The starting design is a 65-residue minibinder that lays two helices against a DUF4180 domain-containing protein from Labedella. No binding was measured: every structure and effect described here comes from a prediction model.

Target sequence: MESITYGENTVLLVDELGGALSTPDDATTLLEAAFSEHATVVAVPVGRFDPLFFDLSTGFAGEFLQKFVTYRIAIAIVGDISETIAGSAALSAFVVESNRGAHVWFVPDVSAIESLVGRLDPR

Starting binder: QKKITKKEAIELAKNFRKDMKKFLKKYRKYLKENGIEDPDEEVEKVRFFFMMQFFRFLDKLLKSQ

Structure prediction before any mutation:
Amino acid sequence: MESITYGENTVLLVDELGGALSTPDDATTLLEAAFSEHATVVAVPVGRFDPLFFDLSTGFAGEFLQKFVTYRIAIAIVGDISETIAGSAALSAFVVESNRGAHVWFVPDVSAIESLVGRLDPR
Amino acid sequence: QKKITKKEAIELAKNFRKDMKKFLKKYRKYLKENGIEDPDEEVEKVRFFFMMQFFRFLDKLLKSQ
């Protein structure tokens, strides 16, 4: 995994290829890597998630993402989700609300993260 | 009957966020009065948990229509 630094913030870049992310243990594994790299943000390609992550009724997203909030590491979900959100009003609203904050961001590409790191509290 | 639009779902989420903010002000005060050292950290965890439960519930409701 590679990283990018924007001032005081290091972004851990999760590889596009790998096993499906679907459980809280998978989130813990990413957070351990983030701590090892002193990252404040973990950037995850959208294709790395089990598709059930985007089915909010399953609770997968909530359990996975709660880990990041607990450990005060932001997560950026990187890629094109336009078709996925077109089919779900709940997911569309979740994306809008998430992008207002400092915990979870849905962005089209990694470069968009640079403008968002200013929302993060100092470590 | 009427399907909830994306715009309506966004407005519901906004209203829930605002109502929850009022509750969390009281919760933060309770934590301080009970000697919790980092009430803001606890409030943020609770805030996110309830937002995710709201979205889980909303998604279930809309799929049941």

The binder's first helix follows a target helix, with K6, A9, I10, A13 and R17 meeting the stretch from target A86 to R100. Its second helix sets F48 against target L65, Q66, V69 and V104, and brings M52 and F55 to target F94. Farther along, binder R56, D59, K60 and K63 gather around target S57. Each design below modifies the incumbent, the best design so far, and is compared with it.

## Design 1

The changes are K14L, R17E, F48Y and F55L. Binder K14 grazes target E97, R17 forms a salt bridge with it, and the two phenylalanines cover the patches around target V69 and F94.

The design scores far below the incumbent, and the model cannot place it reliably. Putting an acid where target E97 had a positive partner is a plausible cause, though either phenylalanine change could contribute.

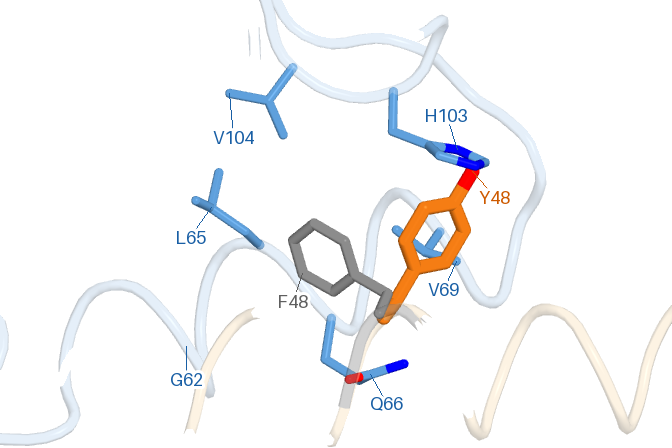
F48Y laid onto the earlier pose near target L65, Q66 and V69, with the old side chain gray, the new one orange and target residues blue. In every panel, a dashed line is a polar contact in that particular model; the text follows the consensus of the predictions, so the two can differ.

## Design 2

This design combines K14M, F49Y, L58E and L62R. Binder K14 skims target E97, the F49 backbone hydrogen-bonds to target Q66, L58 rests on target A90, and L62 brushes target A89 and A90.

It comes out far behind in the prediction. The backbone bond survives and R62 reaches target A89, but E58 loses its contact and binder K6 leaves target I85, A86 and A89. An alanine surface probably offers little to charged side chains.

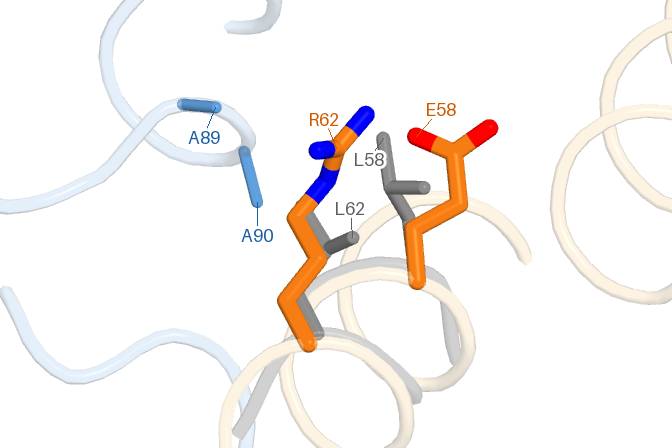
L62R and L58E beside target A89 and A90.

## Design 3

Next come A13E, F49Y, M52K and F55T. Binder A13 touches target E97, F49 bonds through its backbone to target Q66, M52 lies over target A61, G62 and F94, and F55 meets target A93, F94 and E97.

The set is expected to hurt badly, and no dependable pose emerges. Judging from the earlier structure, it puts an acid beside target E97 and replaces the nonpolar cover of target F94 with a charge and a short polar group.

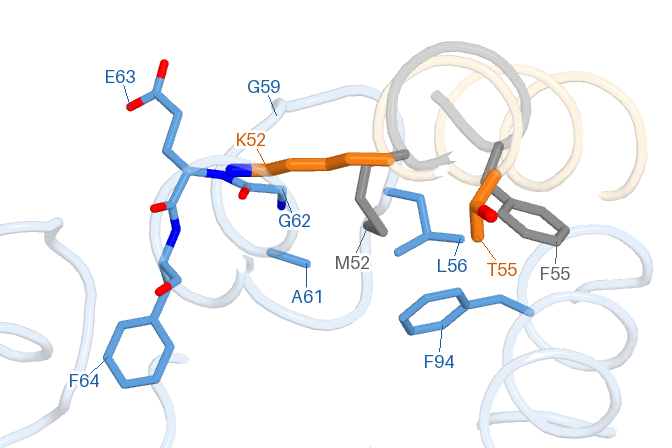
F55T and M52K laid onto the earlier pose near target A61, G62 and F94.

## Design 4

The binder receives A13L, M20L and L62E. A13 sits against target E97, M20 has no regular partner, and L62 only brushes target A89 and A90.

This design scores above the starting one and becomes the incumbent, carrying all three changes forward. L13 still touches target E97, while E62 hydrogen-bonds to target S88 and the backbone of A89 and A90. Backbone NH groups at the start of a helix lack partners within it, so a carboxylate suits them. That capping likely explains the gain, although it is not tested alone.

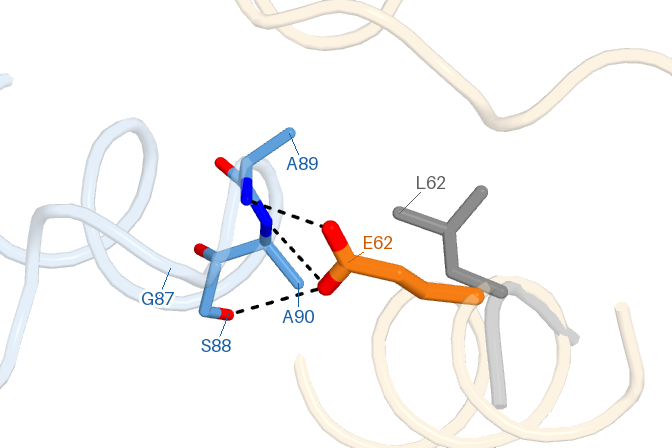
L62E beside target S88, A89 and A90.

## Design 5

K6Y, L13P, R47Y and L58M enter together. Binder K6 lies along target A89 and S92, L13 touches target E97, R47 grazes target H103, and L58 rests on target A90.

The prediction puts this design behind. Y47 gains a hydrogen bond to target E97 and M58 keeps its contact, but Y6 gives up target A89 and P13 only skims target A93. Proline lacks the NH that a helix needs, so it may unsettle the first helix.

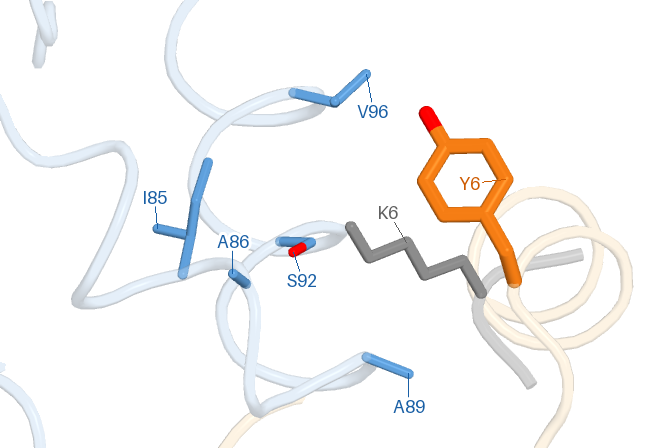
K6Y near target A89 and S92.

## Design 6

Here the changes are K6V, K45H and L58I. Binder K6 contacts target A89 and S92, K45 leans on target T70 while its backbone bonds to Q66, and L58 meets target A90.

The result scores below the incumbent. All those contacts remain and H45 adds target V69, so the contacts do not explain the loss. Valine and isoleucine branch close to the backbone and may suit these helices less well.

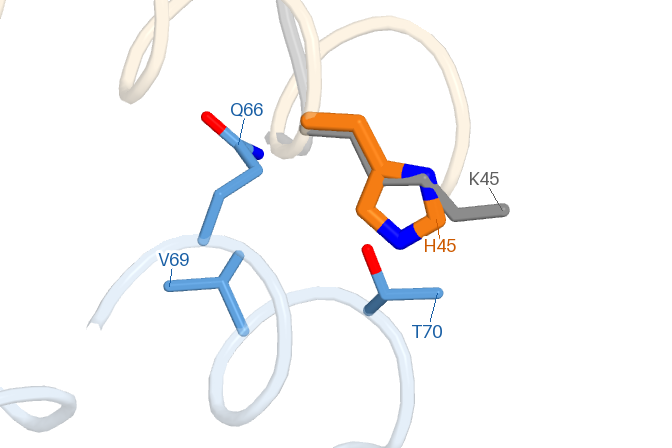
K45H with target Q66, V69 and T70.

## Design 7

This design tries L13Y, R47Y and F48A. Binder L13 touches target E97, R47 is at the edge of target H103, and F48 spans target L65, Q66, V69, H103 and V104.

Together they are expected to hurt. Both tyrosines hydrogen-bond to target E97, but A48 reaches only target V69. The new polar bonds apparently cannot repay the lost coverage of a largely nonpolar patch.

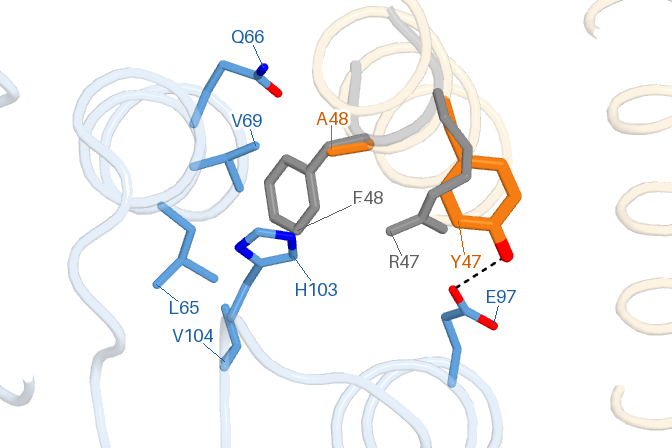
F48A and R47Y with target L65, V69, E97 and V104.

## Design 8

The changes are K2I, L13M, E44R and F49S. Binder K2 is clear of the target, L13 touches target E97, E44 hydrogen-bonds to target H103, and the F49 backbone bonds to target Q66.

The design scores about level, and the incumbent stays. M13 keeps its contact, and R44 trades target H103 for a bond to the V69 backbone, near the like charge of target R72. S49 retains the backbone bond, which evidently needs no aromatic ring.

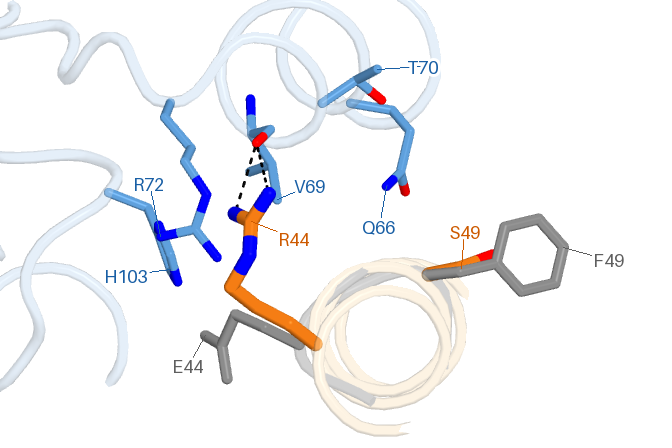
E44R and F49S near target Q66, V69, R72 and H103.

## Design 9

K45Q, F55Y and E62R are made together. Binder K45 meets target Q66 and T70, F55 lies against target A93, F94 and E97, and E62 caps the target helix at S88.

The design falls far behind in the prediction. Q45 gains a hydrogen bond to target T70 and Y55 one to target E97, yet R62 finds no lasting partner and the first helix sheds contacts with target A89, S92 and A93. Arginine cannot accept bonds from backbone NH groups, making the lost cap a likely cause.

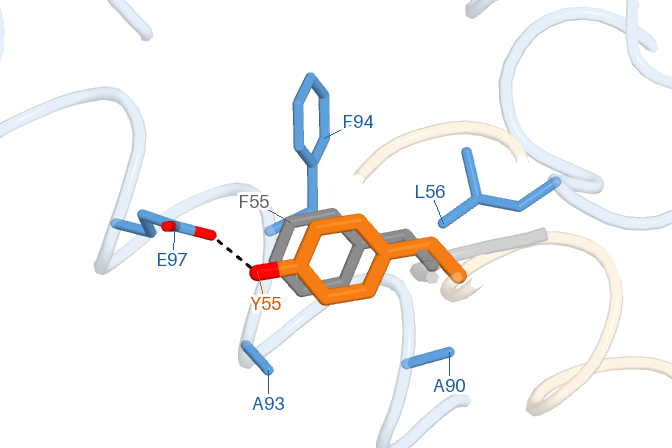
F55Y among target L56, A93, F94 and E97.

## Design 10

The same positions now receive K45E, F55Y and E62D. As before, the original residues meet target Q66 and T70, the patch around target F94, and the helix start at target S88.

This version scores below the incumbent. E45 keeps the old contacts and Y55 stays on target A93 and F94, but D62 merely brushes target S88 and A89, and the first helix again loses contacts. Aspartate keeps the charge but is one carbon shorter, perhaps too short for the cap.

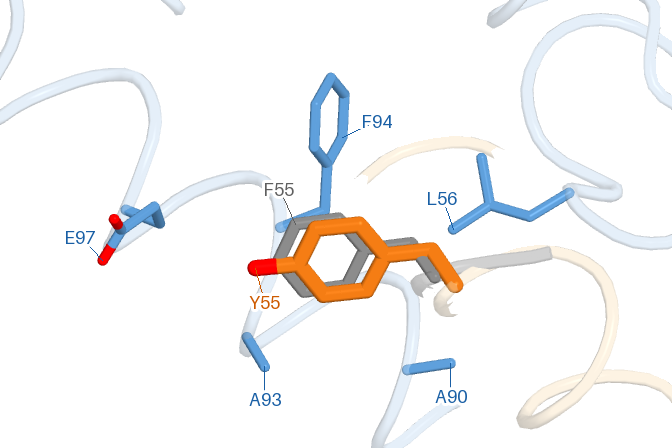
F55Y near target A90, A93 and F94.

## Design 11

This set is K6L, F50L, R56I and S64A. Binder K6 runs along target A89 and S92, R56 hydrogen-bonds to the backbone of target S57, and F50 and S64 have no regular partners.

The prediction is essentially unchanged, and nothing is carried forward. L6 keeps the lysine's contacts, while I56 loses the bond and only skims target L56, S57 and G59. Binder D59 picks up a bond to target S57, which may compensate.

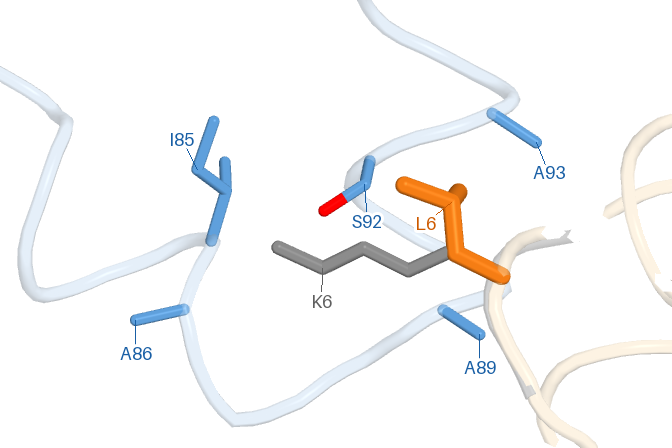
K6L beside target A89 and S92.

## Design 12

The changes are Q1S, E41H, E44A and R56I. Binder Q1 is free of the target, E41 lies against target R72, E44 hydrogen-bonds to target H103, and R56 bonds to the backbone of target S57.

The design comes out ahead in the prediction and becomes the incumbent with all four changes. H41 hydrogen-bonds to target R72 and the T70 backbone, while A44 and I56 make only glancing contact. The first helix also gains contacts with target A86, A93 and V96. Histidine can both donate and accept hydrogen bonds, making H41 a plausible source of the gain, though it is not isolated.

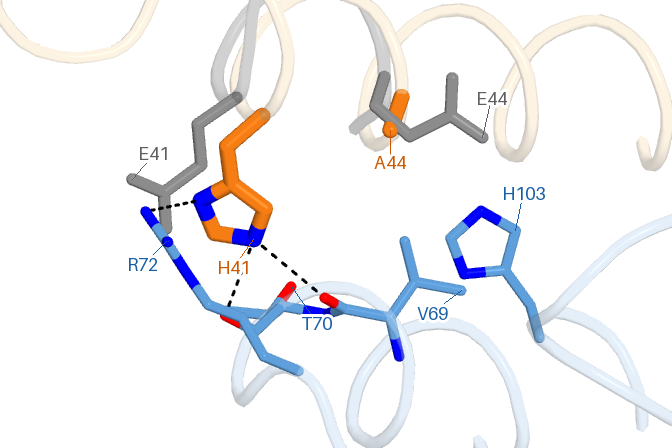
E41H and E44A with target V69, T70, R72 and H103.

## Design 13

K6F, K7E and F48H come next. Binder K6 touches target A86, A89 and S92, K7 makes no lasting contact, and F48 covers target L65, Q66, V69 and V104.

The design draws roughly even, leaving the incumbent in place. F6 lies on target S92 and V96. H48 loses target V104 but keeps the rest and hydrogen-bonds to target Q66, suggesting that a smaller ring can trade some coverage for a polar bond.

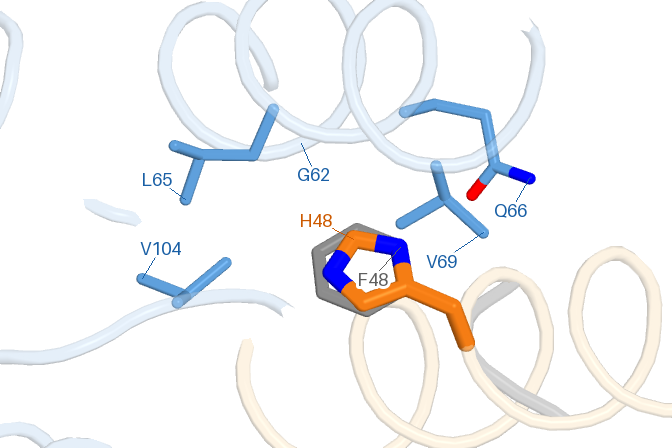
F48H among target L65, Q66, V69 and V104.

## Design 14

The binder takes A9V, F55H, E62D and K63A. A9 touches target A89, F55 adjoins target A93, F94 and E97, E62 caps the helix at target S88, and K63 forms a salt bridge with target D55 and a hydrogen bond with S57.

These changes are expected to hurt greatly. V9 and H55 keep their neighbors, and H55 adds a bond to the target F94 backbone, but D62 and A63 both disengage, as does K6. Losing adjacent polar anchors probably loosens this end of the interface.

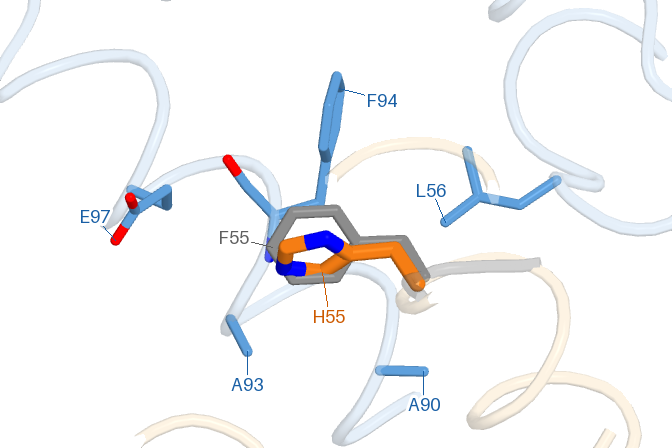
F55H with target A93, F94 and E97.

## Design 15

This design carries A44K, F55L, L58Y and E62G. Binder A44 grazes target V69 and H103, F55 covers the patch around target F94, L58 meets target A90, and E62 bonds to target S88 and A89.

It scores far below the incumbent. K44 reaches target H103 and Y58 stays on A90, but L55 retains only target F94 and G62 makes no lasting contact. Reduced coverage and the missing cap may both count, and glycine also tends to weaken helices.

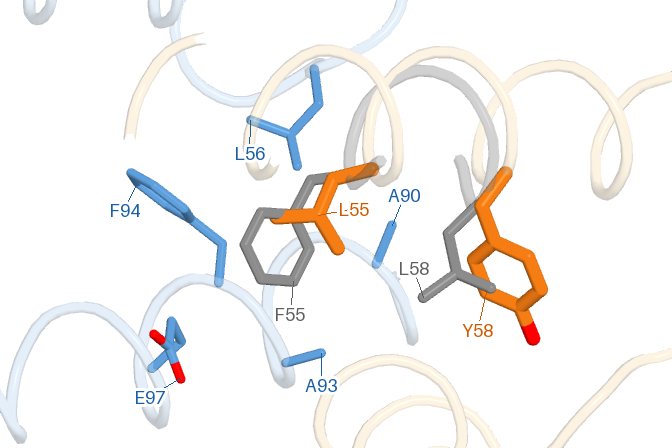
F55L and L58Y near target A90, A93 and F94.

## Design 16

Here K6F and F48H are joined by K32I. Binder K6 lies along target A86, A89 and S92, F48 fills the patch around target V69, and K32 is outside the interface.

The prediction shows little difference, so the incumbent remains. F6 again meets target S92 and V96, and H48 again bonds to target Q66. I32 stays clear of the target, which may be why it seems to matter little.

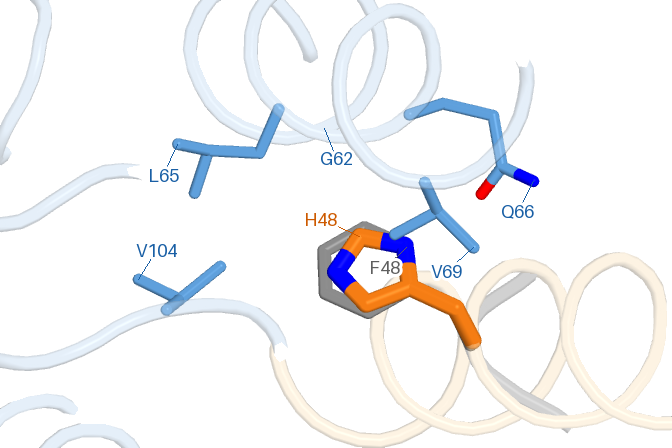
F48H beside target L65, Q66 and V69.

## Design 17

Now F49A accompanies K6F and F48H. Binder F49 bonds to target Q66 through its backbone, next to F48 on the V69 patch, while K6 touches target A86, A89 and S92.

This design is about tied with the incumbent and is not kept. F6 and H48 repeat their contacts, and A49 preserves the backbone bond. As with serine earlier, the side chain at binder position 49 appears to contribute little.

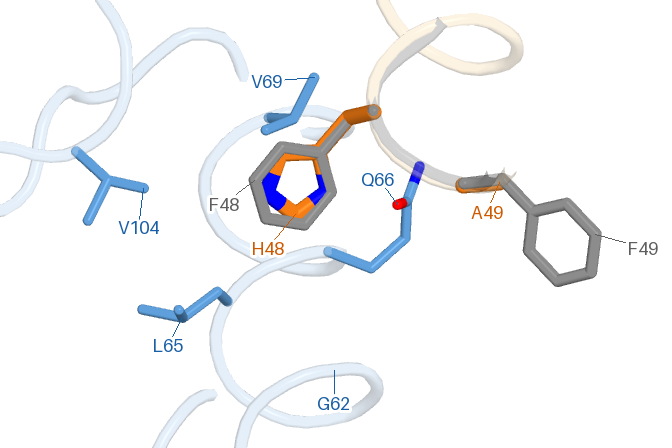
F48H and F49A near target L65, Q66 and V69.

## Design 18

The changes are R17Y, M51K, L58V and E62L. Binder R17 forms a salt bridge with target E97, M51 touches the same residue, L58 rests on target A90, and E62 caps the helix at target S88.

The prediction places it far behind. Y17 still touches target E97 and K51 takes over the salt bridge, but V58 loses target A90 and L62 makes only slight contact. Binder K6 and A9 lose contacts too, suggesting poorer seating around the start of the target helix.

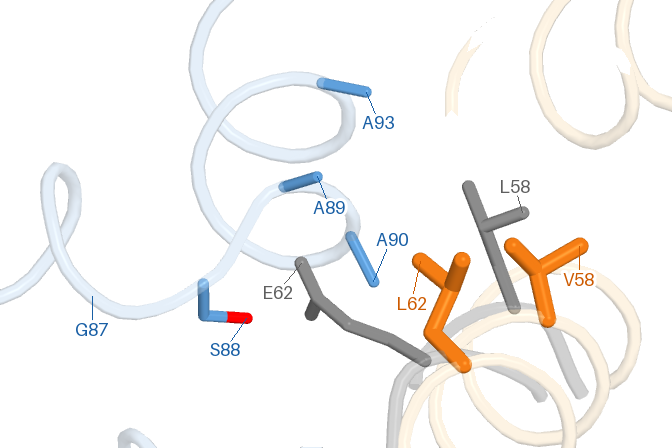
E62L and L58V near target S88, A89 and A90.

## Design 19

F55H, K60A and E62K are combined. Binder F55 meets target A93, F94 and E97, K60 leans on target S57, and E62 bonds to target S88 and A89.

The combination is expected to hurt severely. H55 hydrogen-bonds to target E97, but A60 loses its contact, K62 only grazes target A89, and K6 comes away from the target. A positive charge probably suits the helix start poorly, although the other changes may share the blame.

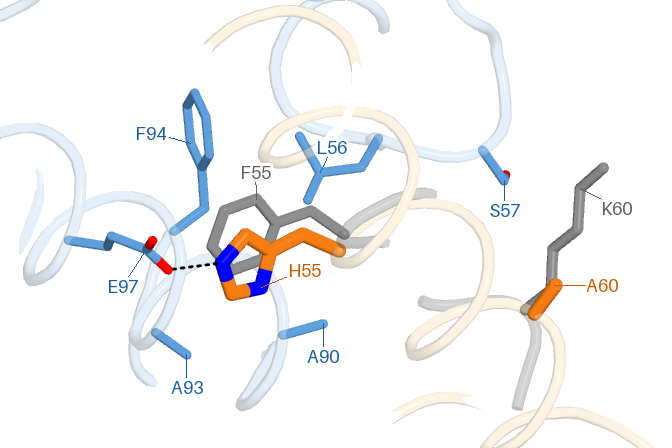
F55H and K60A with target S57, A93, F94 and E97.

## What the target wants

The best design overall is design 12, which scores above the start and has a confidently predicted interface. It carries Q1S, A13L, M20L, E41H, E44A, R56I and L62E.

Final binder: SKKITKKEAIELLKNFRKDLKKFLKKYRKYLKENGIEDPDHEVAKVRFFFMMQFFIFLDKLEKSQ

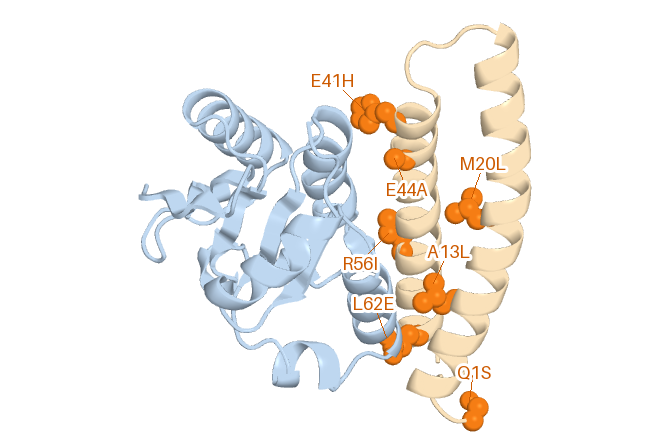
The final complex, with the target pale blue, the binder pale orange and side chains that differ from the start as orange spheres.

The predictions favor a nonpolar center with polar anchors at either end. In the center, binder F48 covers the patch around target V69, and M52 and F55 cover target F94. Position 48 seems to need a ring: histidine is tolerated alongside K6F, whereas designs with alanine or tyrosine lose ground. Phenylalanine at 55 and leucine at 58 are the safest choices, since every design replacing either falls behind, though always with other changes present.

At one end, the predictions favor glutamate at binder position 62, with the charge and reach to cap the target helix at S88 and A89. Shorter, nonpolar and positive replacements all lose those bonds and appear only in losing designs. Nearby, binder K63 pairs with target D55. At the other end, H41 supplies hydrogen bonds to target T70 and R72, and along the first helix L13 and R17 meet target E97.

Binder positions 6, 44, 49 and 56 appear more forgiving. The changes to avoid, on this computed evidence, are acids facing target E97, charges over target F94, proline within the first helix, and new hydrogen bonds bought at the cost of the helix cap or much of the central packing.